# A nanobody on an HxlR family regulator

The starting design is a 118-residue nanobody that sets its three CDR loops and part of its framework against a largely helical surface of an HxlR family transcriptional regulator from Micrococcales. Every structure and every judgement of binding here comes from computation, not measurement.

Target sequence: MTDRTSSRSDLPIEEAVGGACPSFVTAMDIIGRRWTGIIIEAIGRDCTGFAEISRFVGHIGDTMLAKRLRELETDGLVERTVVDTRPLRVRYTLTIAGLALLPILEDITSWGHAYGATENPTGTSDTHERDTRTTEEN

Starting nanobody: EVQLVESGGGLVQPGGSLTLSCAASGFTFSSYIMAWYRQAPGKKRELVAGITRGGNAAYMDSVKGRFTISRDNAKNSVYLQMNSLRAEDTAVYYCAAGLLGTGQGPYWGQGTLVTVSS

Folding the sequences together gives this model.
């Protein structure tokens, strides 16, 4: 019972794909990436610069943020614009597709509040742990 | 209670113009992303235009250059200026408000009918 290679269920849910909509699978792959929802939220709240987005998200490394932003641009949810200033600046905004995703994410949040387990199960001091730590980032 | 009340719909000839308005109450309007959606008979509801609280706007491709979304935070209102209207713009137009991460919303109006017809 110690053979861990039996997790060779690497075969995807290919037979489920026989019944699964490819568009749904793709959407879940995009939405399910770590940090993606928070990055979209930051941009929707007008955090348009890399540093602004990094500060809003918190606890994300620059390499990971850059990767997620590139993925979101490739997926057509975020537009990257180079502003012709000195020095050059990069501005991130939501596309129409990115904006269209927001009410869906809000409904997921509402569902989670009504039916889902929270990440902080019933602790009397859960917010206290987070509140006592301040991140000093520019 | 949240209310979004659209107005300004009507019958207009192709090439004409129309301005939709949406008056909002019951929430902190200036913090929300506002949007216009439309639904034509037999079609799914689609996002036409959206505008962030800071004024960053995006449009569906077929309306770029013809439609302009704007907001007036002092009047708790969002507008859609529609120019160069085409028959395919015929739909019920809905005002919507969203703010991700609150679990409250999205909020929807009851809609206003726009008919573009000779």

Numbering is sequential along each chain and follows no antibody scheme. In CDR2, T52, G54 and N56 hydrogen-bond to target D46, while A58 rests on target T95 and I96. Framework L47 covers target I96, L99 and A100, and I33 of CDR1 meets target G44. In CDR3, L100 lies among target E41, L102, L105 and E106. Each candidate is made from the best design so far, the incumbent, and compared with it.

## The CDR3 loop and the flank of CDR2

The set T52R, G54K, L100N and G101S leaves the predicted hold on the target far looser. No reliable pose emerges, so the new contacts are unknown. Plausible costs are the hydrogen bond from T52 to target D46 and the nonpolar packing of L100, which asparagine is ill suited to replace.

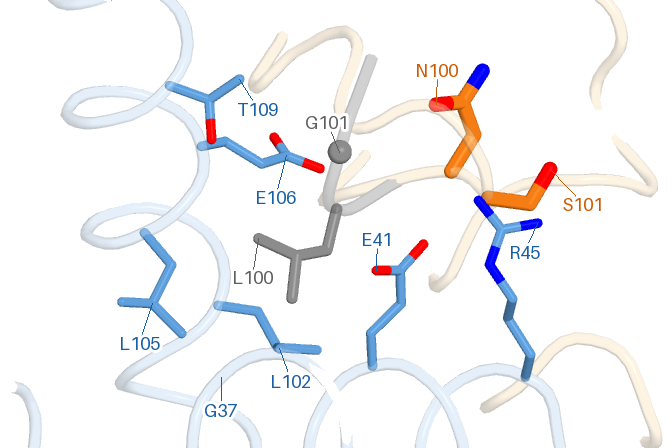
L100N and G101S laid onto the earlier pose near target E41, L102 and E106, with old side chains gray, new ones orange and target residues blue. Each close-up shows one of several predicted models, with close polar atoms joined by dashes; some don't hold up in repeat predictions, and the text doesn't count them.

After L100V alone, predicted binding improves. Valine keeps the contacts with target E41, L102 and L105 and the backbone bond to target R45, but gives up those with target E106. Elsewhere, binder R53 gains a salt bridge to target D46, and binder I33 and P106 add packing. The shorter, still nonpolar side chain may let its neighbours settle closer. This candidate becomes the incumbent.

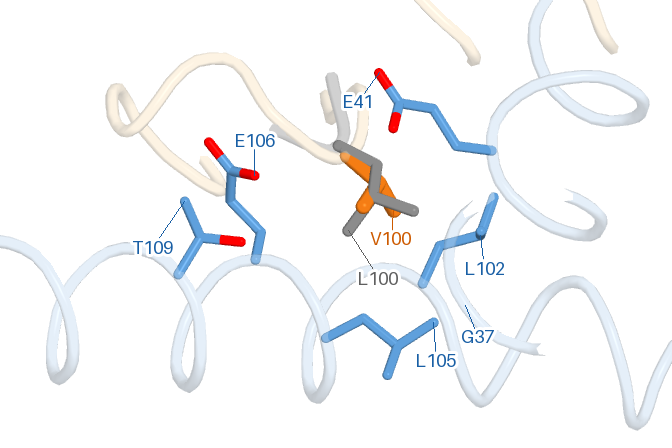
L100V among target E41, L102, L105 and E106.

Applied together, G54N, Y59I, G103A and Q104Y are predicted to be severely detrimental. In the incumbent, the backbones of G103 and Q104 both hydrogen-bond to target E106; the candidate cannot be placed with confidence. Replacing glycine may forbid a turn that those bonds need, though the four effects cannot be separated.

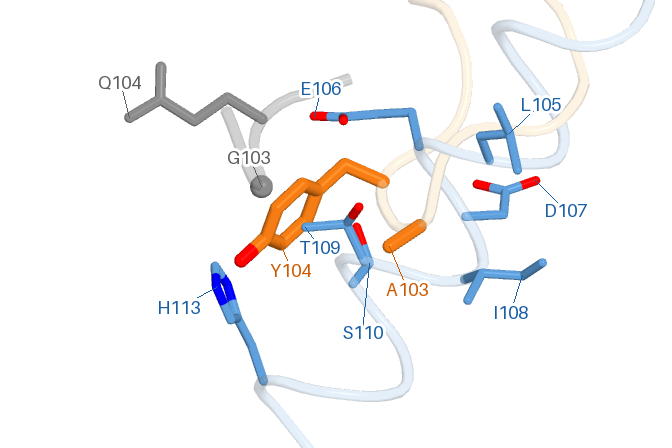
G103A and Q104Y laid onto the earlier pose beside target E106, D107 and S110.

When I33V and A58S are introduced, the modelled complex is about as tight as before. V33 touches target G44 and L102 as isoleucine does. S58 retains its packing and adds a hydrogen bond to the backbone of target L94, but binder R53 loses its salt bridge. Gain and loss may cancel, and neither substitution is kept.

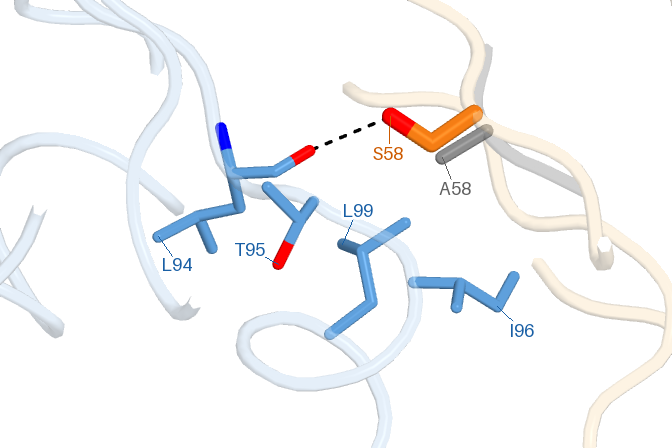
A58S beside target L94, T95 and I96.

Engineered into the incumbent, A58S, T102K, G105R and P106L loosen predicted binding. S58 makes the same added bond. K102, however, loses threonine's side-chain hydrogen bond to target E106 and brings a positive charge close to target R45. L106 keeps only target P103 of proline's three packing partners. Repulsion and reduced packing are both credible causes.

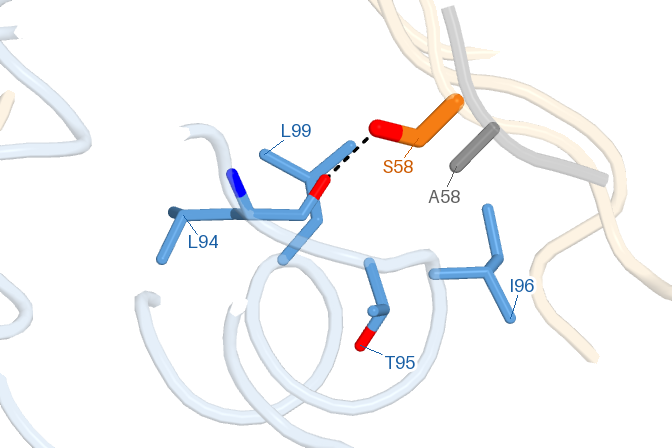
A58S with target L94, T95, I96 and L99.

The pair G54K and G105R leaves the predicted hold tighter. K54 preserves the backbone bond to target D46 and now lies against that residue too. R105 forms a salt bridge with target D107, which glycine merely grazes. Positive side chains beside two acidic residues seem to outweigh the contacts lost elsewhere, including the R53 salt bridge. Both are carried forward.

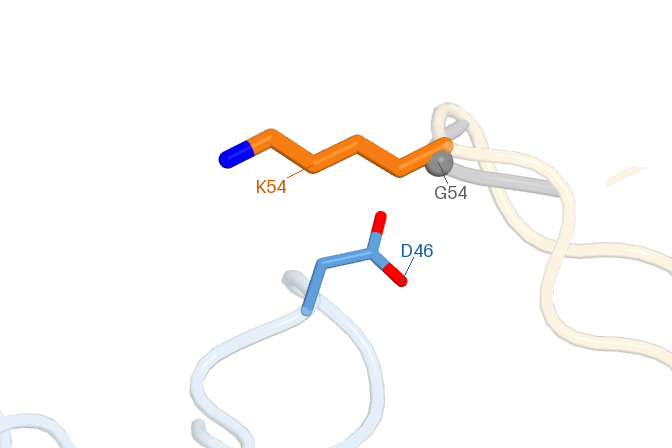
G54K beside target D46.

## Glycines facing the target's helix

With G50W, predicted binding deteriorates sharply. Binder G50 sits just within reach of target I96 and L99, and with tryptophan there no dependable pose is found. Although the surface is nonpolar, the likely reading is that it leaves no room for an indole ring.

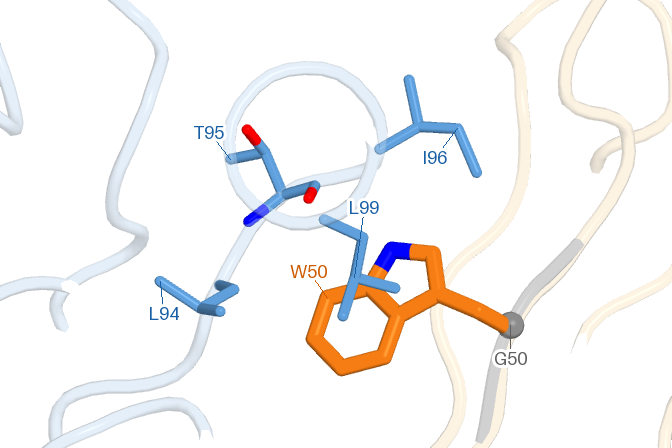
G50W laid onto the earlier pose against target I96 and L99.

The combination of G50Y, Y59R, L99I and G103Y is predicted to be highly detrimental. Its pose is too uncertain to show new contacts. An aromatic ring again occupies position 50, and another replaces a glycine whose backbone bonds to target E106. Either could disrupt the fit.

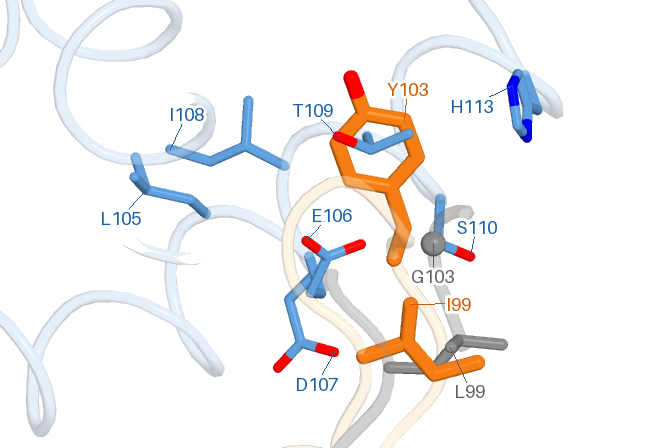
G103Y and L99I laid onto the earlier pose near target E106, T109 and S110.

When G101A and G103E are introduced, the computed complex is much weaker. Both glycines make backbone hydrogen bonds to target E106, and both bonds disappear: A101 leans on target E41 instead, and E103 only brushes target E106. Binder V100 also loses contacts. The loop probably needs glycine's flexibility to wrap the carboxylate, which a second acid would also tend to repel.

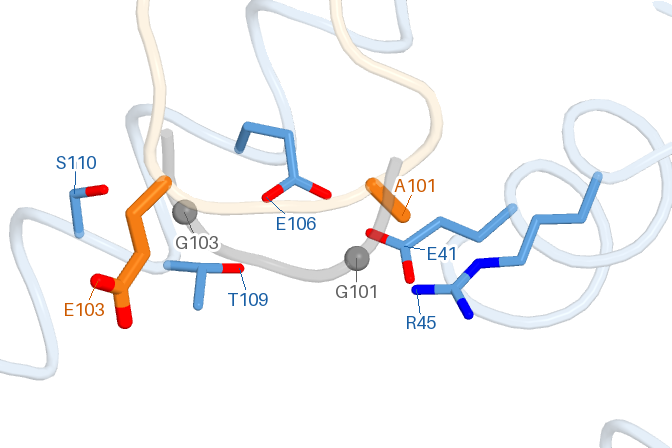
G101A and G103E near target E41, R45 and E106.

## CDR1 and the nonpolar patch under CDR3

Built into the incumbent, S30P, Y32D, I33V and G98L tighten predicted binding. Two positions without a lasting contact acquire one: D32 forms a salt bridge with target R45, and L98 lies on target L102 and P103. Residue 33 moves from target G44 to target L99, P30 has no steady partner, and V100 trades its backbone bond to target R45 for packing on target L102. Charge pairing and nonpolar burial are both reasonable sources of the gain. All four substitutions pass into the incumbent.

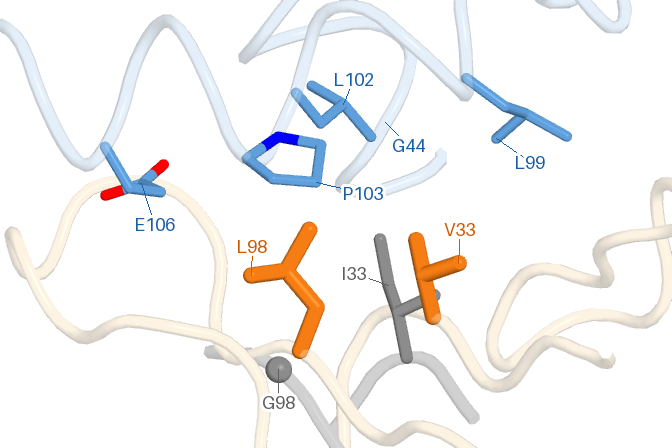
I33V and G98L near target G44, L99, L102 and P103.

Together, D32Y, R53N, N56Y and V100R leave the expected hold far looser. Y32 abandons the salt bridge, and Y56 exchanges hydrogen bonds to target D46 and R91 for packing, while N53 keeps its backbone bond. R100 bonds to target R45 through its backbone but loses all of valine's packing, suggesting that a long, charged side chain fits poorly there.

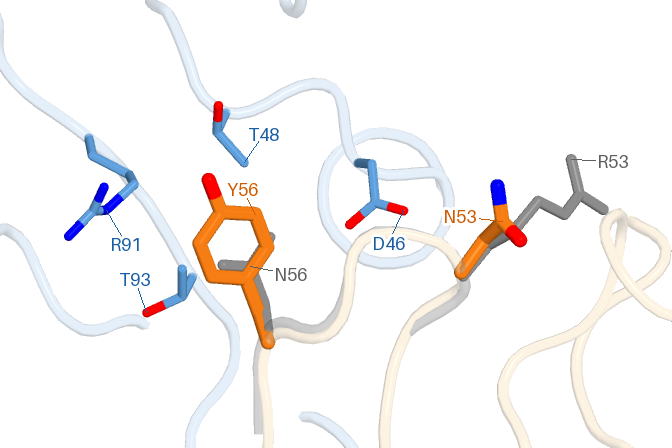
N56Y and R53N beside target D46, T48, R91 and T93.

After Y59F, L98F, V100P and R105L, modelled binding deteriorates. F98 retains target P103 but loses target L102, and L105 cannot form arginine's salt bridge to target D107. These look like the main costs, since P100 keeps valine's packing partners and residue 59 remains marginal.

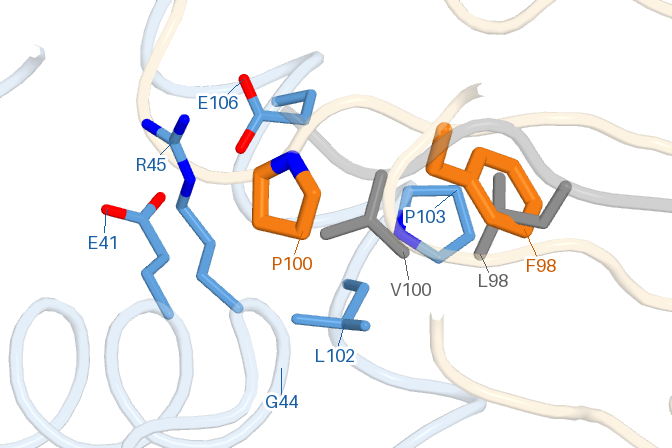
V100P and L98F among target E41, R45, L102 and P103.

## Around target D46 and the charged contacts

Applied to the incumbent, N56Y and Y59D are predicted to be roughly neutral. Y56 spreads over target T48, R91 and T93, perhaps repaying the loss of asparagine's hydrogen bonds, and residue 59 still only skims target I96. Neither is kept, but the result suggests that N56Y is not the main burden in the earlier candidate containing V100R.

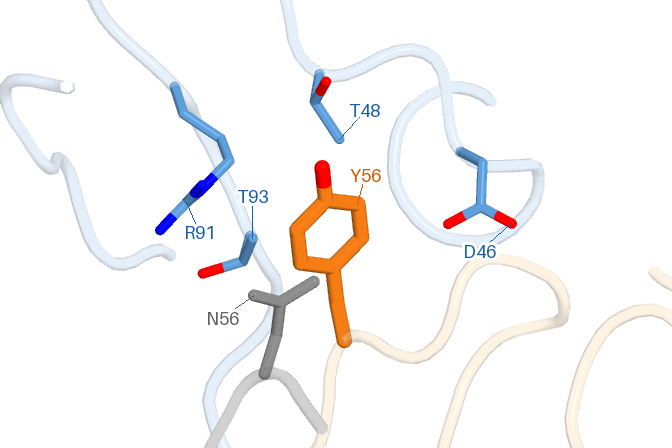
N56Y against target D46, T48, R91 and T93.

When K54H, A58E, V100H and G101L are introduced, the predicted complex is weaker. The pose shifts, and although H54 adds a hydrogen bond to target D46, E58 brings its negative charge near target E79. H100 loses valine's packing, and binder residues 101 and 102 lose their backbone bonds to target E106. Any of these costs could outweigh the new contacts.

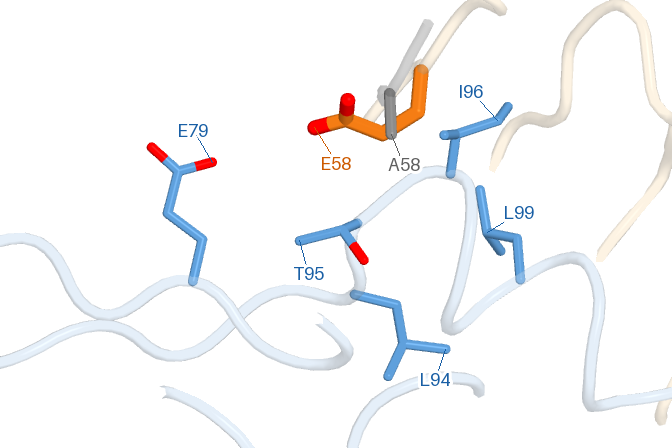
A58E near target E79, T95, I96 and L99.

Engineered together, D32N, G50N, T52L and A58T greatly loosen predicted binding. Without a trustworthy pose, only the chemistry offers clues. N32 lacks the charge that pairs with target R45, L52 lacks the hydroxyl that suits target D46, and N50 adds bulk where space appears scarce.

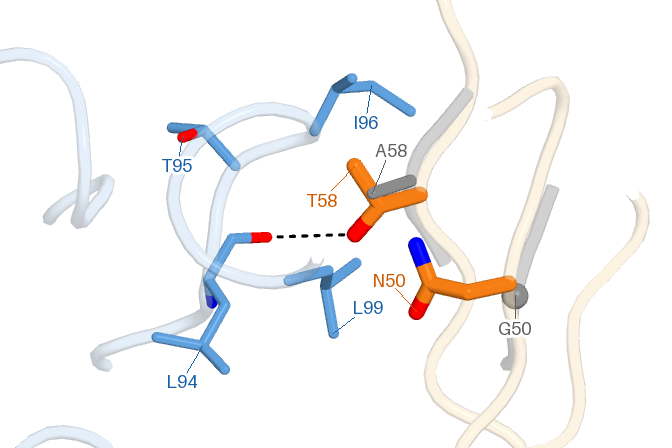
A58T and G50N laid onto the earlier pose near target T95, I96 and L99.

The set S31D, D32Y, K54G and R105G leaves the predicted hold much as it was, and the incumbent stays. The salt bridges to target R45 and D107 vanish, and D31 finds no steady partner. G54 still bonds to target D46, G105 gains a backbone bond to target E106, and V33 moves onto target G44 and L102. The bridges thus appear dispensable in this setting, which points indirectly to L98 as a contributor to the earlier gain.

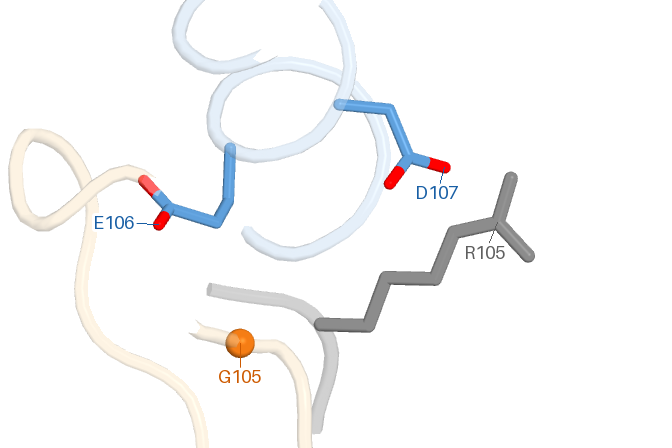
R105G beside target E106 and D107.

After K54Y and V100Q, predicted binding deteriorates severely. Y54 makes the same contacts with target D46 as lysine, but Q100 loses target E41, R45 and L102, and binder G101 and T102 release target E106. A longer, polar side chain at position 100 seems to unseat the adjoining loop.

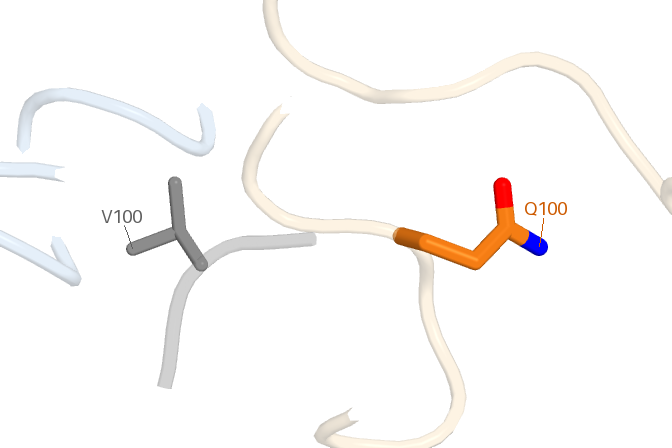
V100Q, with the old binder laid onto the new pose and no target residue close enough to draw.

Applied alone, K54Y is predicted to be detrimental. The pose shifts, yet the backbone bond and packing with target D46 persist, so the local contacts do not explain the loss. The penalty is smaller than that of the preceding pair, implying that V100Q does harm of its own.

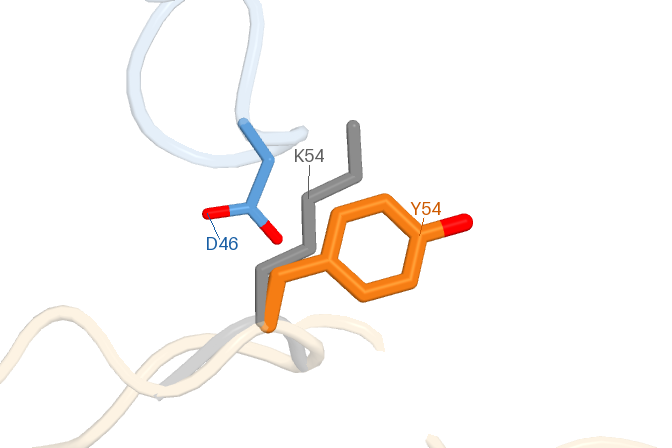
K54Y beside target D46, with the old binder laid onto the new pose.

## The interface as a whole

The best design carries S30P, Y32D, I33V, G54K, G98L, L100V and G105R. Its interface is modelled with confidence, and its predicted binding is far better than that of the starting nanobody.

Final nanobody: EVQLVESGGGLVQPGGSLTLSCAASGFTFPSDVMAWYRQAPGKKRELVAGITRKGNAAYMDSVKGRFTISRDNAKNSVYLQMNSLRAEDTAVYYCAALLVGTGQRPYWGQGTLVTVSS

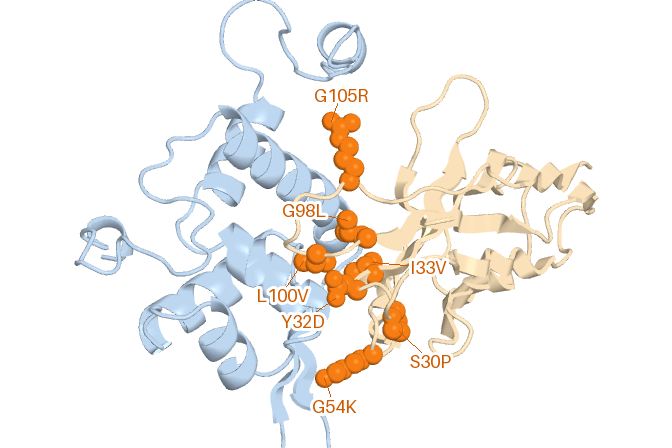
The whole final complex, with the target pale blue, the binder pale orange and side chains that differ from the start as orange spheres.

The predictions favor a nonpolar core, with binder L47, V33, L98 and P106 covering the target helix from I96 to P103. Position 100 needs a compact hydrophobic residue: valine outperforms leucine, and every candidate with a polar or charged residue there loses ground. Next to it, the backbone of G101, T102 and G103 grips target E106, and the predictions favor keeping both glycines.

In CDR2, they favor hydrogen bonds around target D46, with threonine at 52, lysine or glycine at 54, and asparagine or tyrosine at 56. Acidic D32 and basic R105 complement target R45 and D107, though other contacts appear able to replace their salt bridges. The features to avoid are bulk at binder position 50, tyrosine at 54 and, more tentatively, like charges near target R45 or E79.